# Mutating an antibody Fv against ribosomal protein uL24

The target was large ribosomal subunit protein uL24 from Pseudothermotoga lettingae.

Target sequence: MRVKKDDLVEVISGKDKGKRGKVLKVLPRENKVVIQGVNIVKRHQRPIPQLREGGIIEREAPIYASKVMLVCPNCDKPTRVGMRFLDDGAKVRFCKKCGEIVDKA

Starting Fv, numbered sequentially along each chain: VH: QVQLVQSGAEVKKPGASVKVSCKGSGYNFKSTFMHWVRQAPGQRLEWIGEIVPILRATKYNQKFKGRVTLTVDISASTAYMELSSLRSEDTAVYYCARGILSEEGEELLDIWGQGTLVTVSS VL: DVVMTQSPLSLPVTPGEPASISCRSSQSLLDSDGNSYLNWYLQKPGQSPQLLIYGASNRFSGVPDRFSGSGSGTDFTLKISRVEAEDVGVYYCMQTLQSPYTFGQGTKVEIK

A model of the two together, with the target as the first chain:
Amino acid sequence: MRVKKDDLVEVISGKDKGKRGKVLKVLPRENKVVIQGVNIVKRHQRPIPQLREGGIIEREAPIYASKVMLVCPNCDKPTRVGMRFLDDGAKVRFCKKCGEIVDKA
Amino acid sequence: QVQLVQSGAEVKKPGASVKVSCKGSGYNFKSTFMHWVRQAPGQRLEWIGEIVPILRATKYNQKFKGRVTLTVDISASTAYMELSSLRSEDTAVYYCARGILSEEGEELLDIWGQGTLVTVSS
Amino acid sequence: DVVMTQSPLSLPVTPGEPASISCRSSQSLLDSDGNSYLNWYLQKPGQSPQLLIYGASNRFSGVPDRFSGSGSGTDFTLKISRVEAEDVGVYYCMQTLQSPYTFGQGTKVEIK
């Protein structure tokens, strides 16, 4: 999975195409991601102390990682992500469109 | 516009050290590689090493191991190359060059500084 | 170290005619995916080097289409289909597969 939690991504297919959001969670075994403001579904919530009446709430549901691309923080374009290994075995992700590193320190 | 501006020419005596600066502008300095390459008069280009500013990770040509140090000041968008124990053979133009990666991960030196002449003479 | 050998080292040309520069590496420049890690640079008189070709055959952005690269593994060629006056300078091949990265001796192209 080339995308990580907190990456900015853009939806490239489906009903939410063109939307951008932060990755809230990555589900590697399912090849899915949860993205802020994307794939909103309704869920019945039983009453709990924080939500006394219960009711219908909206939450982001997972979508396939193939439906999104990382938005490069350097060139601001949706991009495929490459991997580069450094001498000490550390690895960095890089933008395949502009060739710049997309990881944060 | 993307550019690299290097410090001015230097004259040194054998045994001294030199520190060349390279200031990048017009791009996100920490997100690319910085390479150092030199060219002695009439000679081919010679790769000295690279630094990845965001990680401060370095890779050196072992020919210079123990004599060269690459550093960065990210807040100043400036890379430095220090070469110690200078000899007359170190007389060269020293270039910094920005490295970006191709889709396949190949390093491309796409923007070069103007060069800094370092003369080592007794 | 990977030794890069260019020929010819000096190449006088007539404007409008083709030019061809050879570069040979002492070891294969192929990665596991079959990509050749070979760049070509031009250093015009009094200037810093500029990137022309990467991956043996890919023209860098803004490079005129009269420049082309070919070859794989150990044998590489840079061609200029019609040499122009602005093409004079020293051409270098560079390998970036294996540290230390190394350059060829350079090929000086000049108008005769």

All structures and binding effects described here were computed, and none was measured in an experiment.

## Candidate 1: heavy K59R

With heavy K59R, the binder was expected to bind about as tightly as the starting design, the first baseline. Lys59 in CDR-H2 formed a salt bridge with target Asp87 while lying near the like charge of target Arg84. Arginine reproduced that arrangement, apparently preserving the balance of attraction and repulsion. Lys59 stayed.

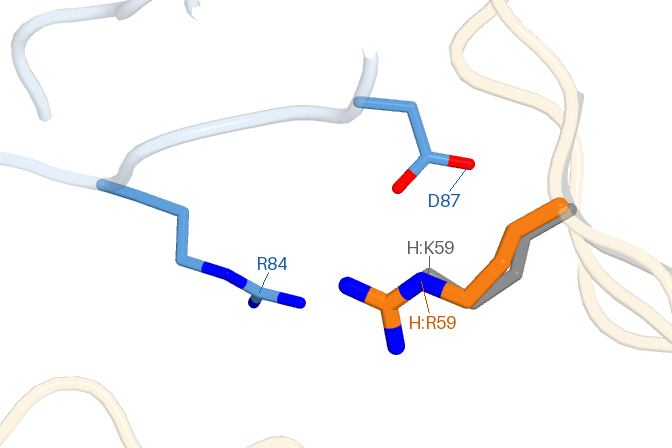
Heavy K59R with target Arg84 and Asp87, showing the old side chain in gray, the new one in orange and target residues in blue. Each close-up shows one of several predicted models, with close polar atoms joined by dashes; a bond that most other predictions lack is treated as absent in the text.

## Candidate 2: heavy F33N

Under heavy F33N, the interface was predicted to become far weaker. Phe33 in CDR-H1 had rested against target Leu86 and Ile101, whereas the asparagine variant could not be placed reliably on the target. A small polar amide was probably a poor substitute for a ring covering hydrophobic side chains. Phe33 was retained.

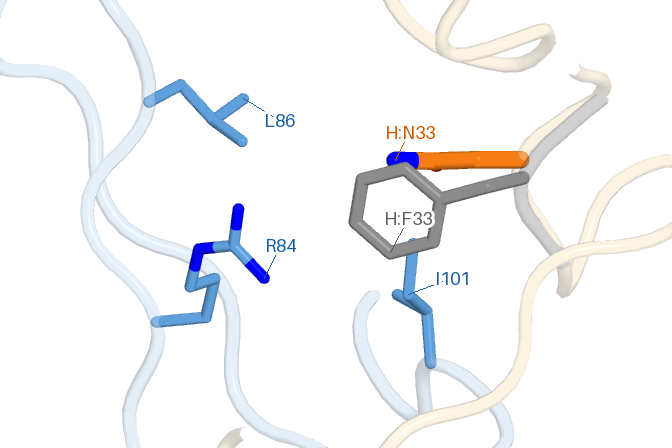
Heavy F33N, laid onto the earlier design's pose, with target Arg84, Leu86 and Ile101.

## Candidate 3: heavy E106Q

The computed effect of heavy E106Q was improved target engagement relative to the baseline. Neither glutamate nor glutamine at this CDR-H3 position touched the target consistently. The mutation removed a negative charge with little change in size, but the contacts did not explain the gain. Gln106 entered the baseline.

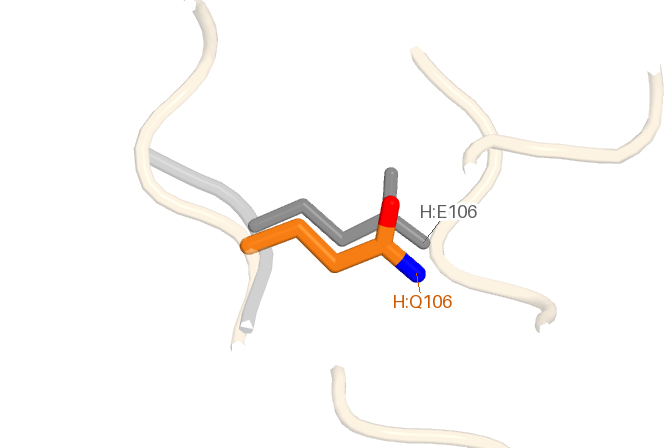
Heavy E106Q, with no target residue close enough to draw.

## Candidate 4: heavy L55Y

Heavy L55Y seemed to leave predicted affinity higher. Leu55 in CDR-H2 lay against target Val92, and tyrosine kept that contact while adding a hydrogen bond to target Asp103. The ring plausibly served the nonpolar surface while carrying its hydroxyl out to a polar partner. Tyr55 was carried forward.

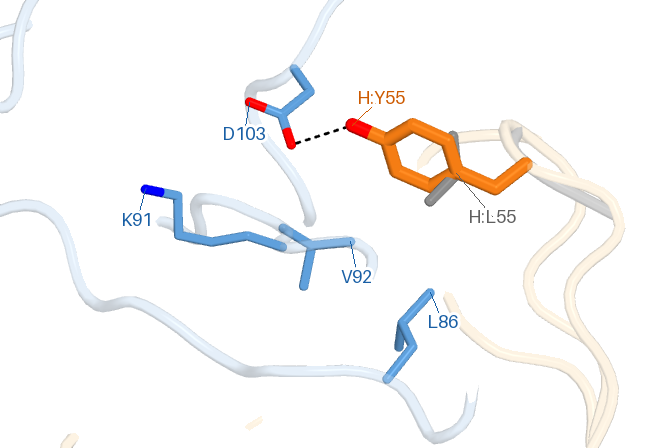
Heavy L55Y with target Leu86, Lys91, Val92 and Asp103.

## Candidate 5: heavy E103K

With heavy E103K, the binder was expected to hold the target about as tightly as before. Glu103 in CDR-H3 leaned on target Lys96, and lysine did the same. Tolerance of a charge reversal suggested that this contact depended little on the charged tip. The baseline kept Glu103.

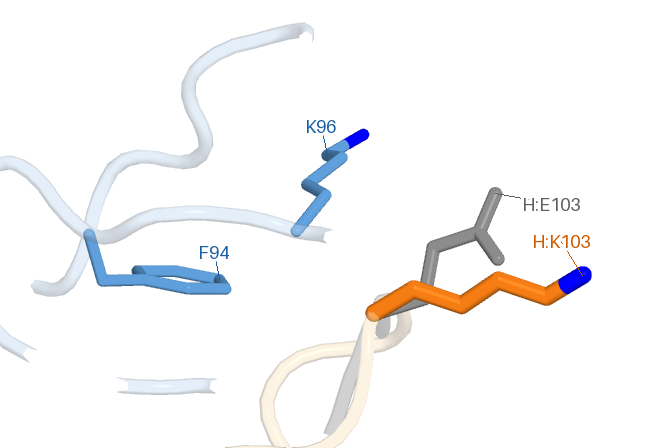
Heavy E103K with target Phe94 and Lys96.

## Candidate 6: heavy V52W

Under heavy V52W, the modelled interface became far weaker. Val52 in CDR-H2 had made a hydrophobic contact with target Leu86, but tryptophan left the binding geometry uncertain. The bulky indole probably did not fit a space suited to valine. The mutation was dropped.

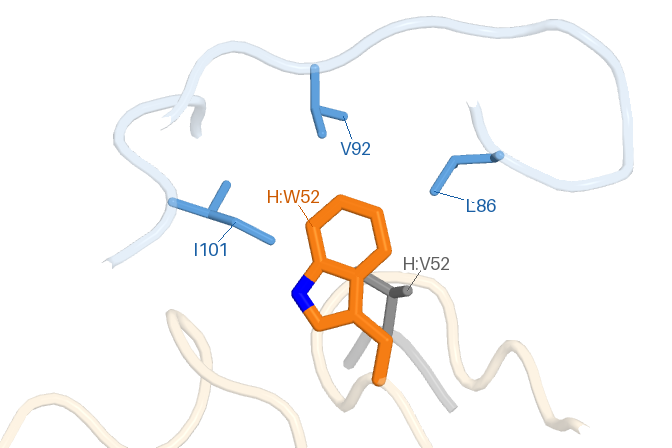
Heavy V52W with target Leu86, Val92 and Ile101.

## Candidate 7: heavy E103R

For heavy E103R, computed target engagement was comparable to the baseline. Arginine took over the contact that glutamate had made with target Lys96. Like lysine, it offered a long, flexible side chain, which seemed sufficient here without conferring an advantage. Glu103 remained.

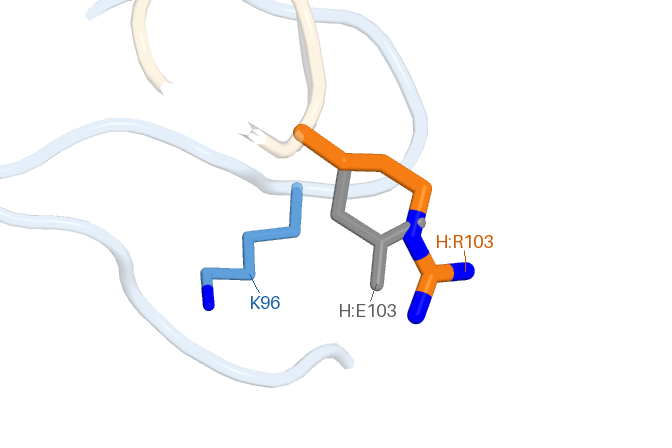
Heavy E103R with target Lys96.

## Candidate 8: heavy E107M

Heavy E107M appeared to raise predicted affinity. Glu107 in CDR-H3 had pressed against target Arg84 and formed a salt bridge with it, whereas methionine only grazed that residue. The contacts alone did not account for the gain. One possibility was that the salt bridge had not repaid the cost of stripping water from the carboxylate. Met107 joined the baseline.

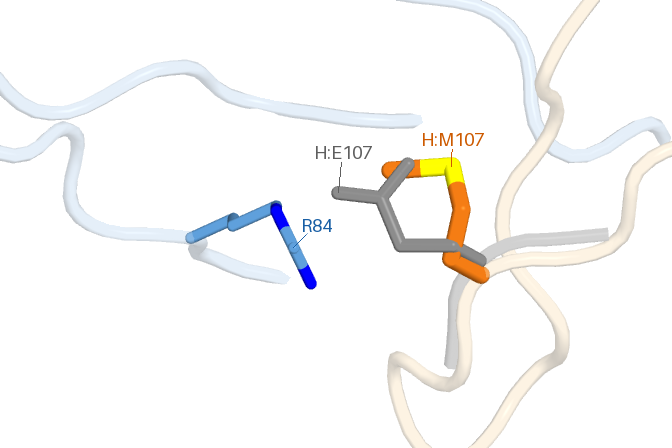
Heavy E107M with target Arg84.

## Candidate 9: heavy F33M

With heavy F33M, the binder was expected to bind far less tightly. In this baseline Phe33 lay against target Arg84 and Ile101, and the methionine variant yielded no dependable model of the complex. Since asparagine had also fared badly, the position probably needed the size or flat face of the ring, beyond mere hydrophobicity. Phe33 stayed.

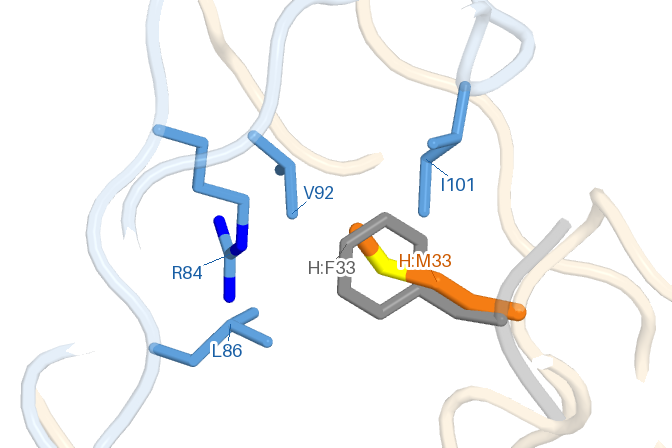
Heavy F33M with target Arg84, Leu86, Val92 and Ile101.

## Candidate 10: heavy E103K

Under heavy E103K, now alongside heavy Met107, the predicted interface became neither clearly stronger nor weaker. Lysine again replaced glutamate against target Lys96. Removing the acid at heavy position 107 had evidently created no preference for either charge here, and the baseline was unchanged.

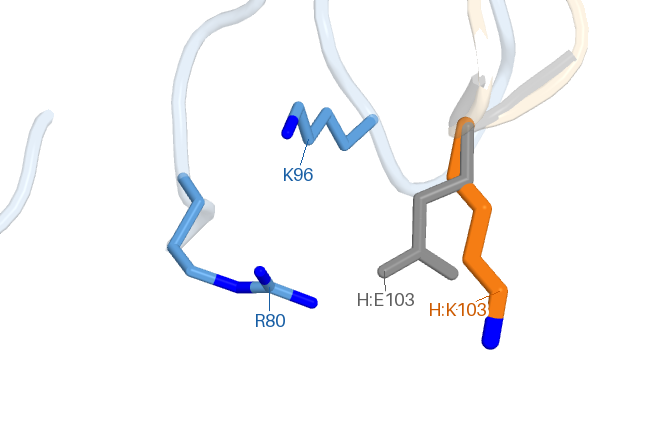
Heavy E103K with target Arg80 and Lys96.

## Candidate 11: heavy S31Y

The computed effect of heavy S31Y was reduced target engagement. Ser31 in CDR-H1 made a backbone-to-backbone hydrogen bond with target Ile101, which tyrosine preserved while adding contact with target Asn74. Elsewhere, heavy Ile54 lost contact with target Ile101, and heavy Tyr55 lost its hydrogen bond to target Asp103. The larger side chain may have shifted how CDR-H2 met the target. Ser31 was kept.

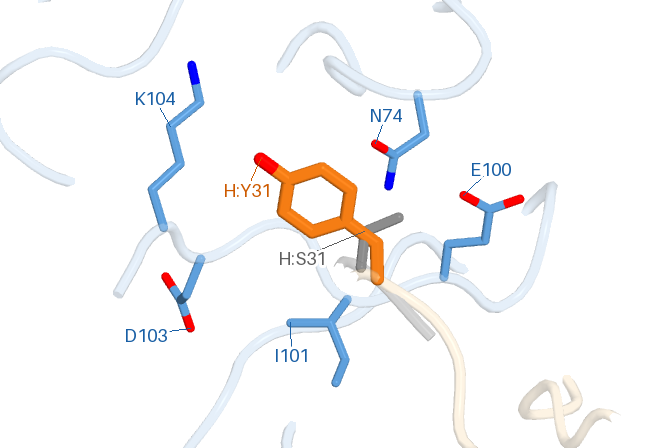
Heavy S31Y with target Asn74, Glu100, Ile101, Asp103 and Lys104.

## Candidate 12: heavy I54L

Heavy I54L seemed to leave predicted affinity about where it was. Ile54 in CDR-H2 touched target Ile101, Lys104 and Ala105, while leucine touched target Asp103 and Ala105. Moving the side chain's branch point apparently exchanged one patch of contact for an equivalent one. The baseline retained Ile54.

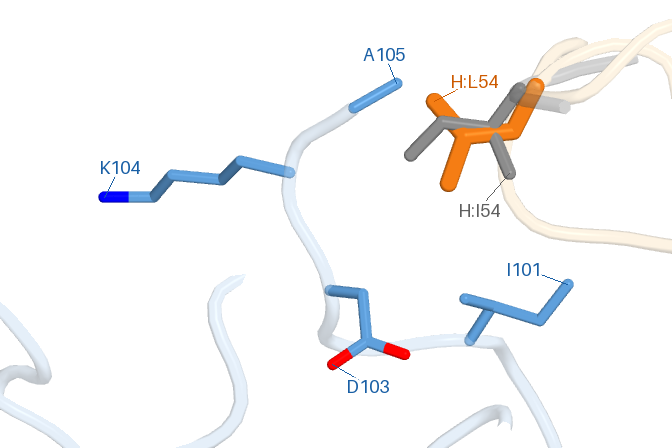
Heavy I54L with target Ile101, Asp103, Lys104 and Ala105.

## Candidate 13: heavy S102T

With heavy S102T, the binder was expected to bind less tightly. Serine and threonine at this CDR-H3 position each only brushed target Phe94, so the contacts offered no explanation. Threonine branches next to the backbone and might have disturbed the shape of the loop. Ser102 stayed.

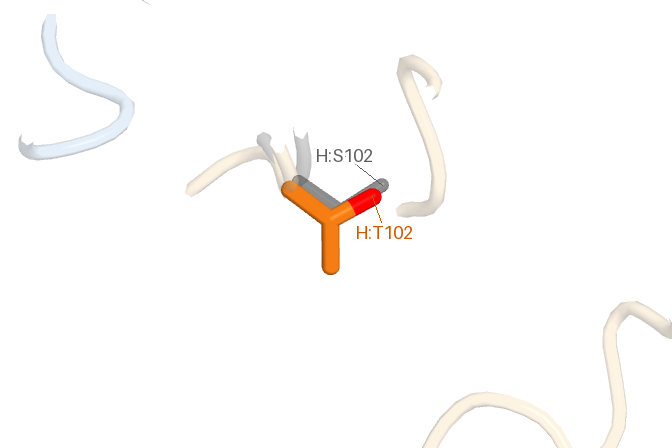
Heavy S102T, with no target residue near enough to be shown.

## Candidate 14: light A56G

Under light A56G, the modelled interface kept about the same strength. This CDR-L2 position had no lasting contact with the target as either alanine or glycine, so the lost methyl group probably mattered little. The mutation was not adopted.

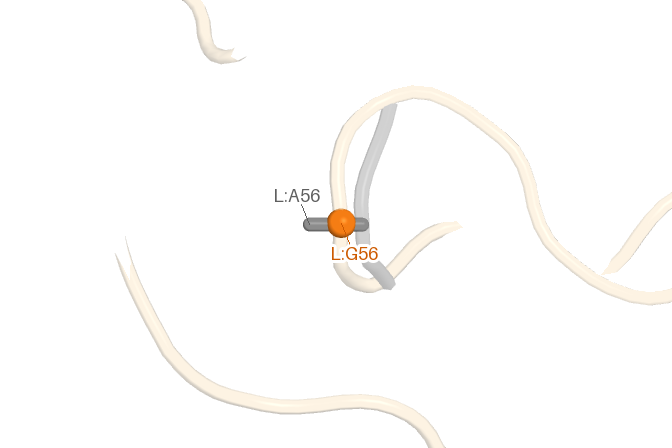
Light A56G, with no target residue within drawing distance.

## Candidate 15: heavy E103R

For heavy E103R, now in the presence of heavy Met107, computed engagement was comparable to the baseline. Arginine maintained glutamate's contact with target Lys96 but also came near the positive charge of target Arg80. Any repulsion was apparently small or offset. Glu103 remained in place.

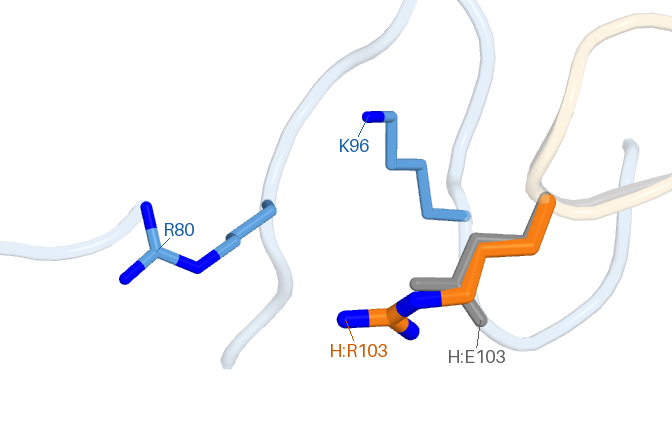
Heavy E103R with target Arg80 and Lys96.

## Candidate 16: heavy G105D

Heavy G105D appeared to lower predicted affinity. Gly105 in CDR-H3 made a backbone hydrogen bond to target Arg84. Aspartate kept it, added a salt bridge to the same residue and lay against target Arg84 and Phe94. These seemingly favorable contacts did not explain the loss, which may have reflected a need for glycine's backbone freedom or the cost of burying a charge. Gly105 was retained.

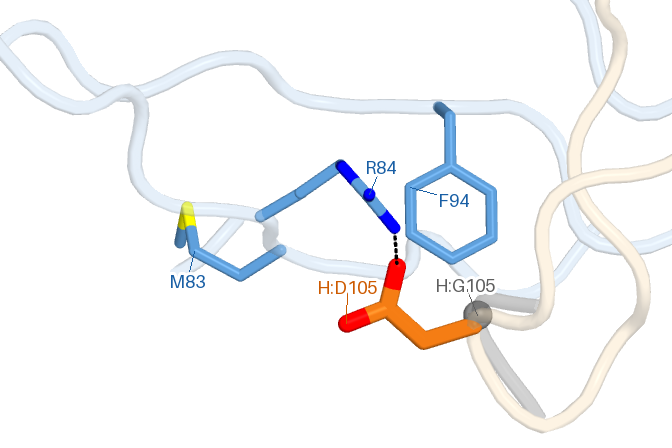
Heavy G105D with target Met83, Arg84 and Phe94.

## Candidate 17: heavy E103W

With heavy E103W, the binder was expected to bind far less tightly. Tryptophan preserved the contact with target Lys96 and reached target Arg80 as well, so lost contact was not the evident cause. Given that glutamate, lysine and arginine were all tolerated, a rigid, largely nonpolar ring probably suited this charged site poorly. The mutation was discarded.

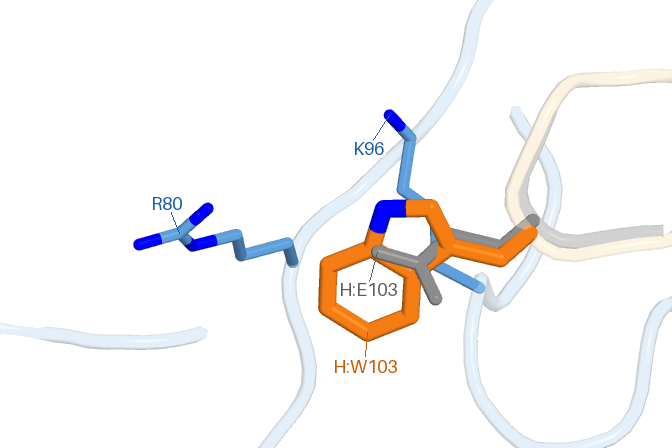
Heavy E103W with target Arg80 and Lys96.

## Candidate 18: heavy K30T/I54L/A57T/E103K

Under heavy K30T/I54L/A57T/E103K, the interface was predicted to become stronger. In CDR-H1, Lys30 had made no consistent contact, and Thr30 only skimmed target Ile101. In CDR-H2, Leu54 traded target Ile101 for Asp103 while keeping target Lys104 and Ala105. Heavy Ala57 had scarcely reached target Leu86, but Thr57 settled against target Leu86 and Asp88 and hydrogen-bonded to the latter. Heavy Lys103 kept the contact with target Lys96.

Elsewhere, heavy Val52 gained contact with target Leu86, and heavy Tyr55 lost its hydrogen bond to target Asp103. Heavy Thr57, offering both a methyl and a hydroxyl, was a plausible contributor, since I54L and E103K had each been neutral alone. However, neither A57T nor K30T was tested separately, so the gain could be credited only to the set. All four were kept.

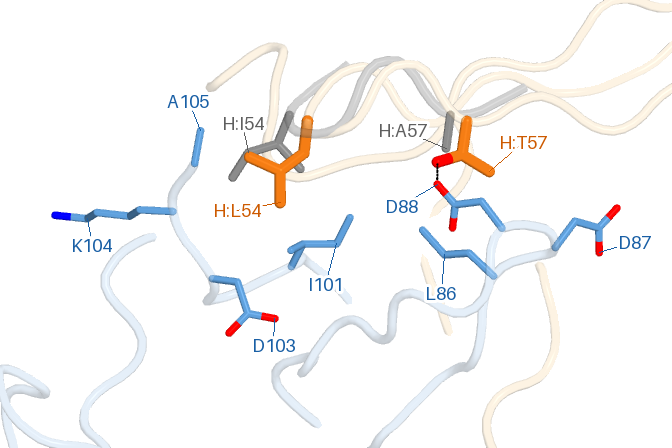
Heavy I54L/A57T with target Leu86, Asp87, Asp88, Ile101, Asp103, Lys104 and Ala105.

## Heavy K30T/I54L/L55Y/A57T/E103K/E106Q/E107M together

Candidate 18 was the best design overall. Its interface was modelled with confidence, and it was predicted to bind far better than the starting Fv.

Its sequence: VH: QVQLVQSGAEVKKPGASVKVSCKGSGYNFTSTFMHWVRQAPGQRLEWIGEIVPLYRTTKYNQKFKGRVTLTVDISASTAYMELSSLRSEDTAVYYCARGILSKEGQMLLDIWGQGTLVTVSS VL: DVVMTQSPLSLPVTPGEPASISCRSSQSLLDSDGNSYLNWYLQKPGQSPQLLIYGASNRFSGVPDRFSGSGSGTDFTLKISRVEAEDVGVYYCMQTLQSPYTFGQGTKVEIK

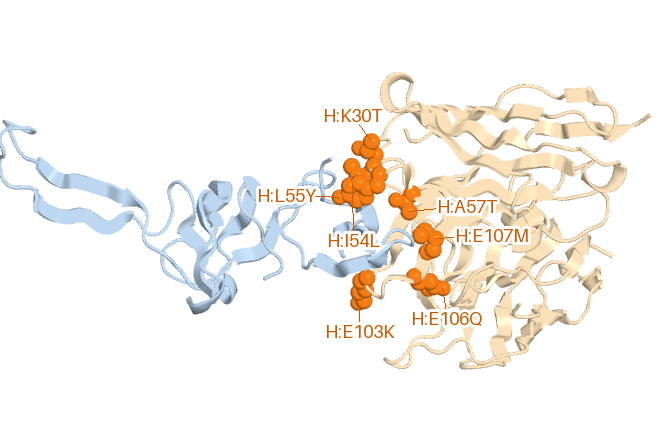
The whole final complex, with the target in pale blue, the binder in pale orange and side chains that differ from the start as orange spheres.

## What the predictions favored against uL24

The predictions favored an interface carried mainly by the heavy chain. Aromatic heavy Phe33 lay against target Arg84 and Ile101, and compact heavy Val52 met target Leu86. Heavy Ser31 and Leu101 bonded backbone to backbone with target Ile101 and Gly99, respectively, while heavy Gly105 and light Tyr101 hydrogen-bonded to target Arg84. Heavy Leu101 and light Tyr101 were never varied, so their side-chain preferences remained unknown.

In CDR-H2, the predictions favored Tyr55, which ended against target Leu86, Ala90 and Val92. They accepted isoleucine or leucine at heavy 54 and lysine or arginine at heavy 59, opposite target Asp87. Heavy Thr57 was supported only as part of a combination. In CDR-H3, uncharged Gln106 and Met107 were preferred to glutamate, and position 103 accepted a long, flexible side chain of either charge.

The predicted liabilities on the heavy chain were loss of the ring at 33, tryptophan at 52 or 103, and the larger residues tried in place of Ser31, Ser102 and Gly105. A salt bridge to target Arg84 was no guarantee of benefit: at heavy 105 and 107 alike, the predictions favored the residue that did not form one.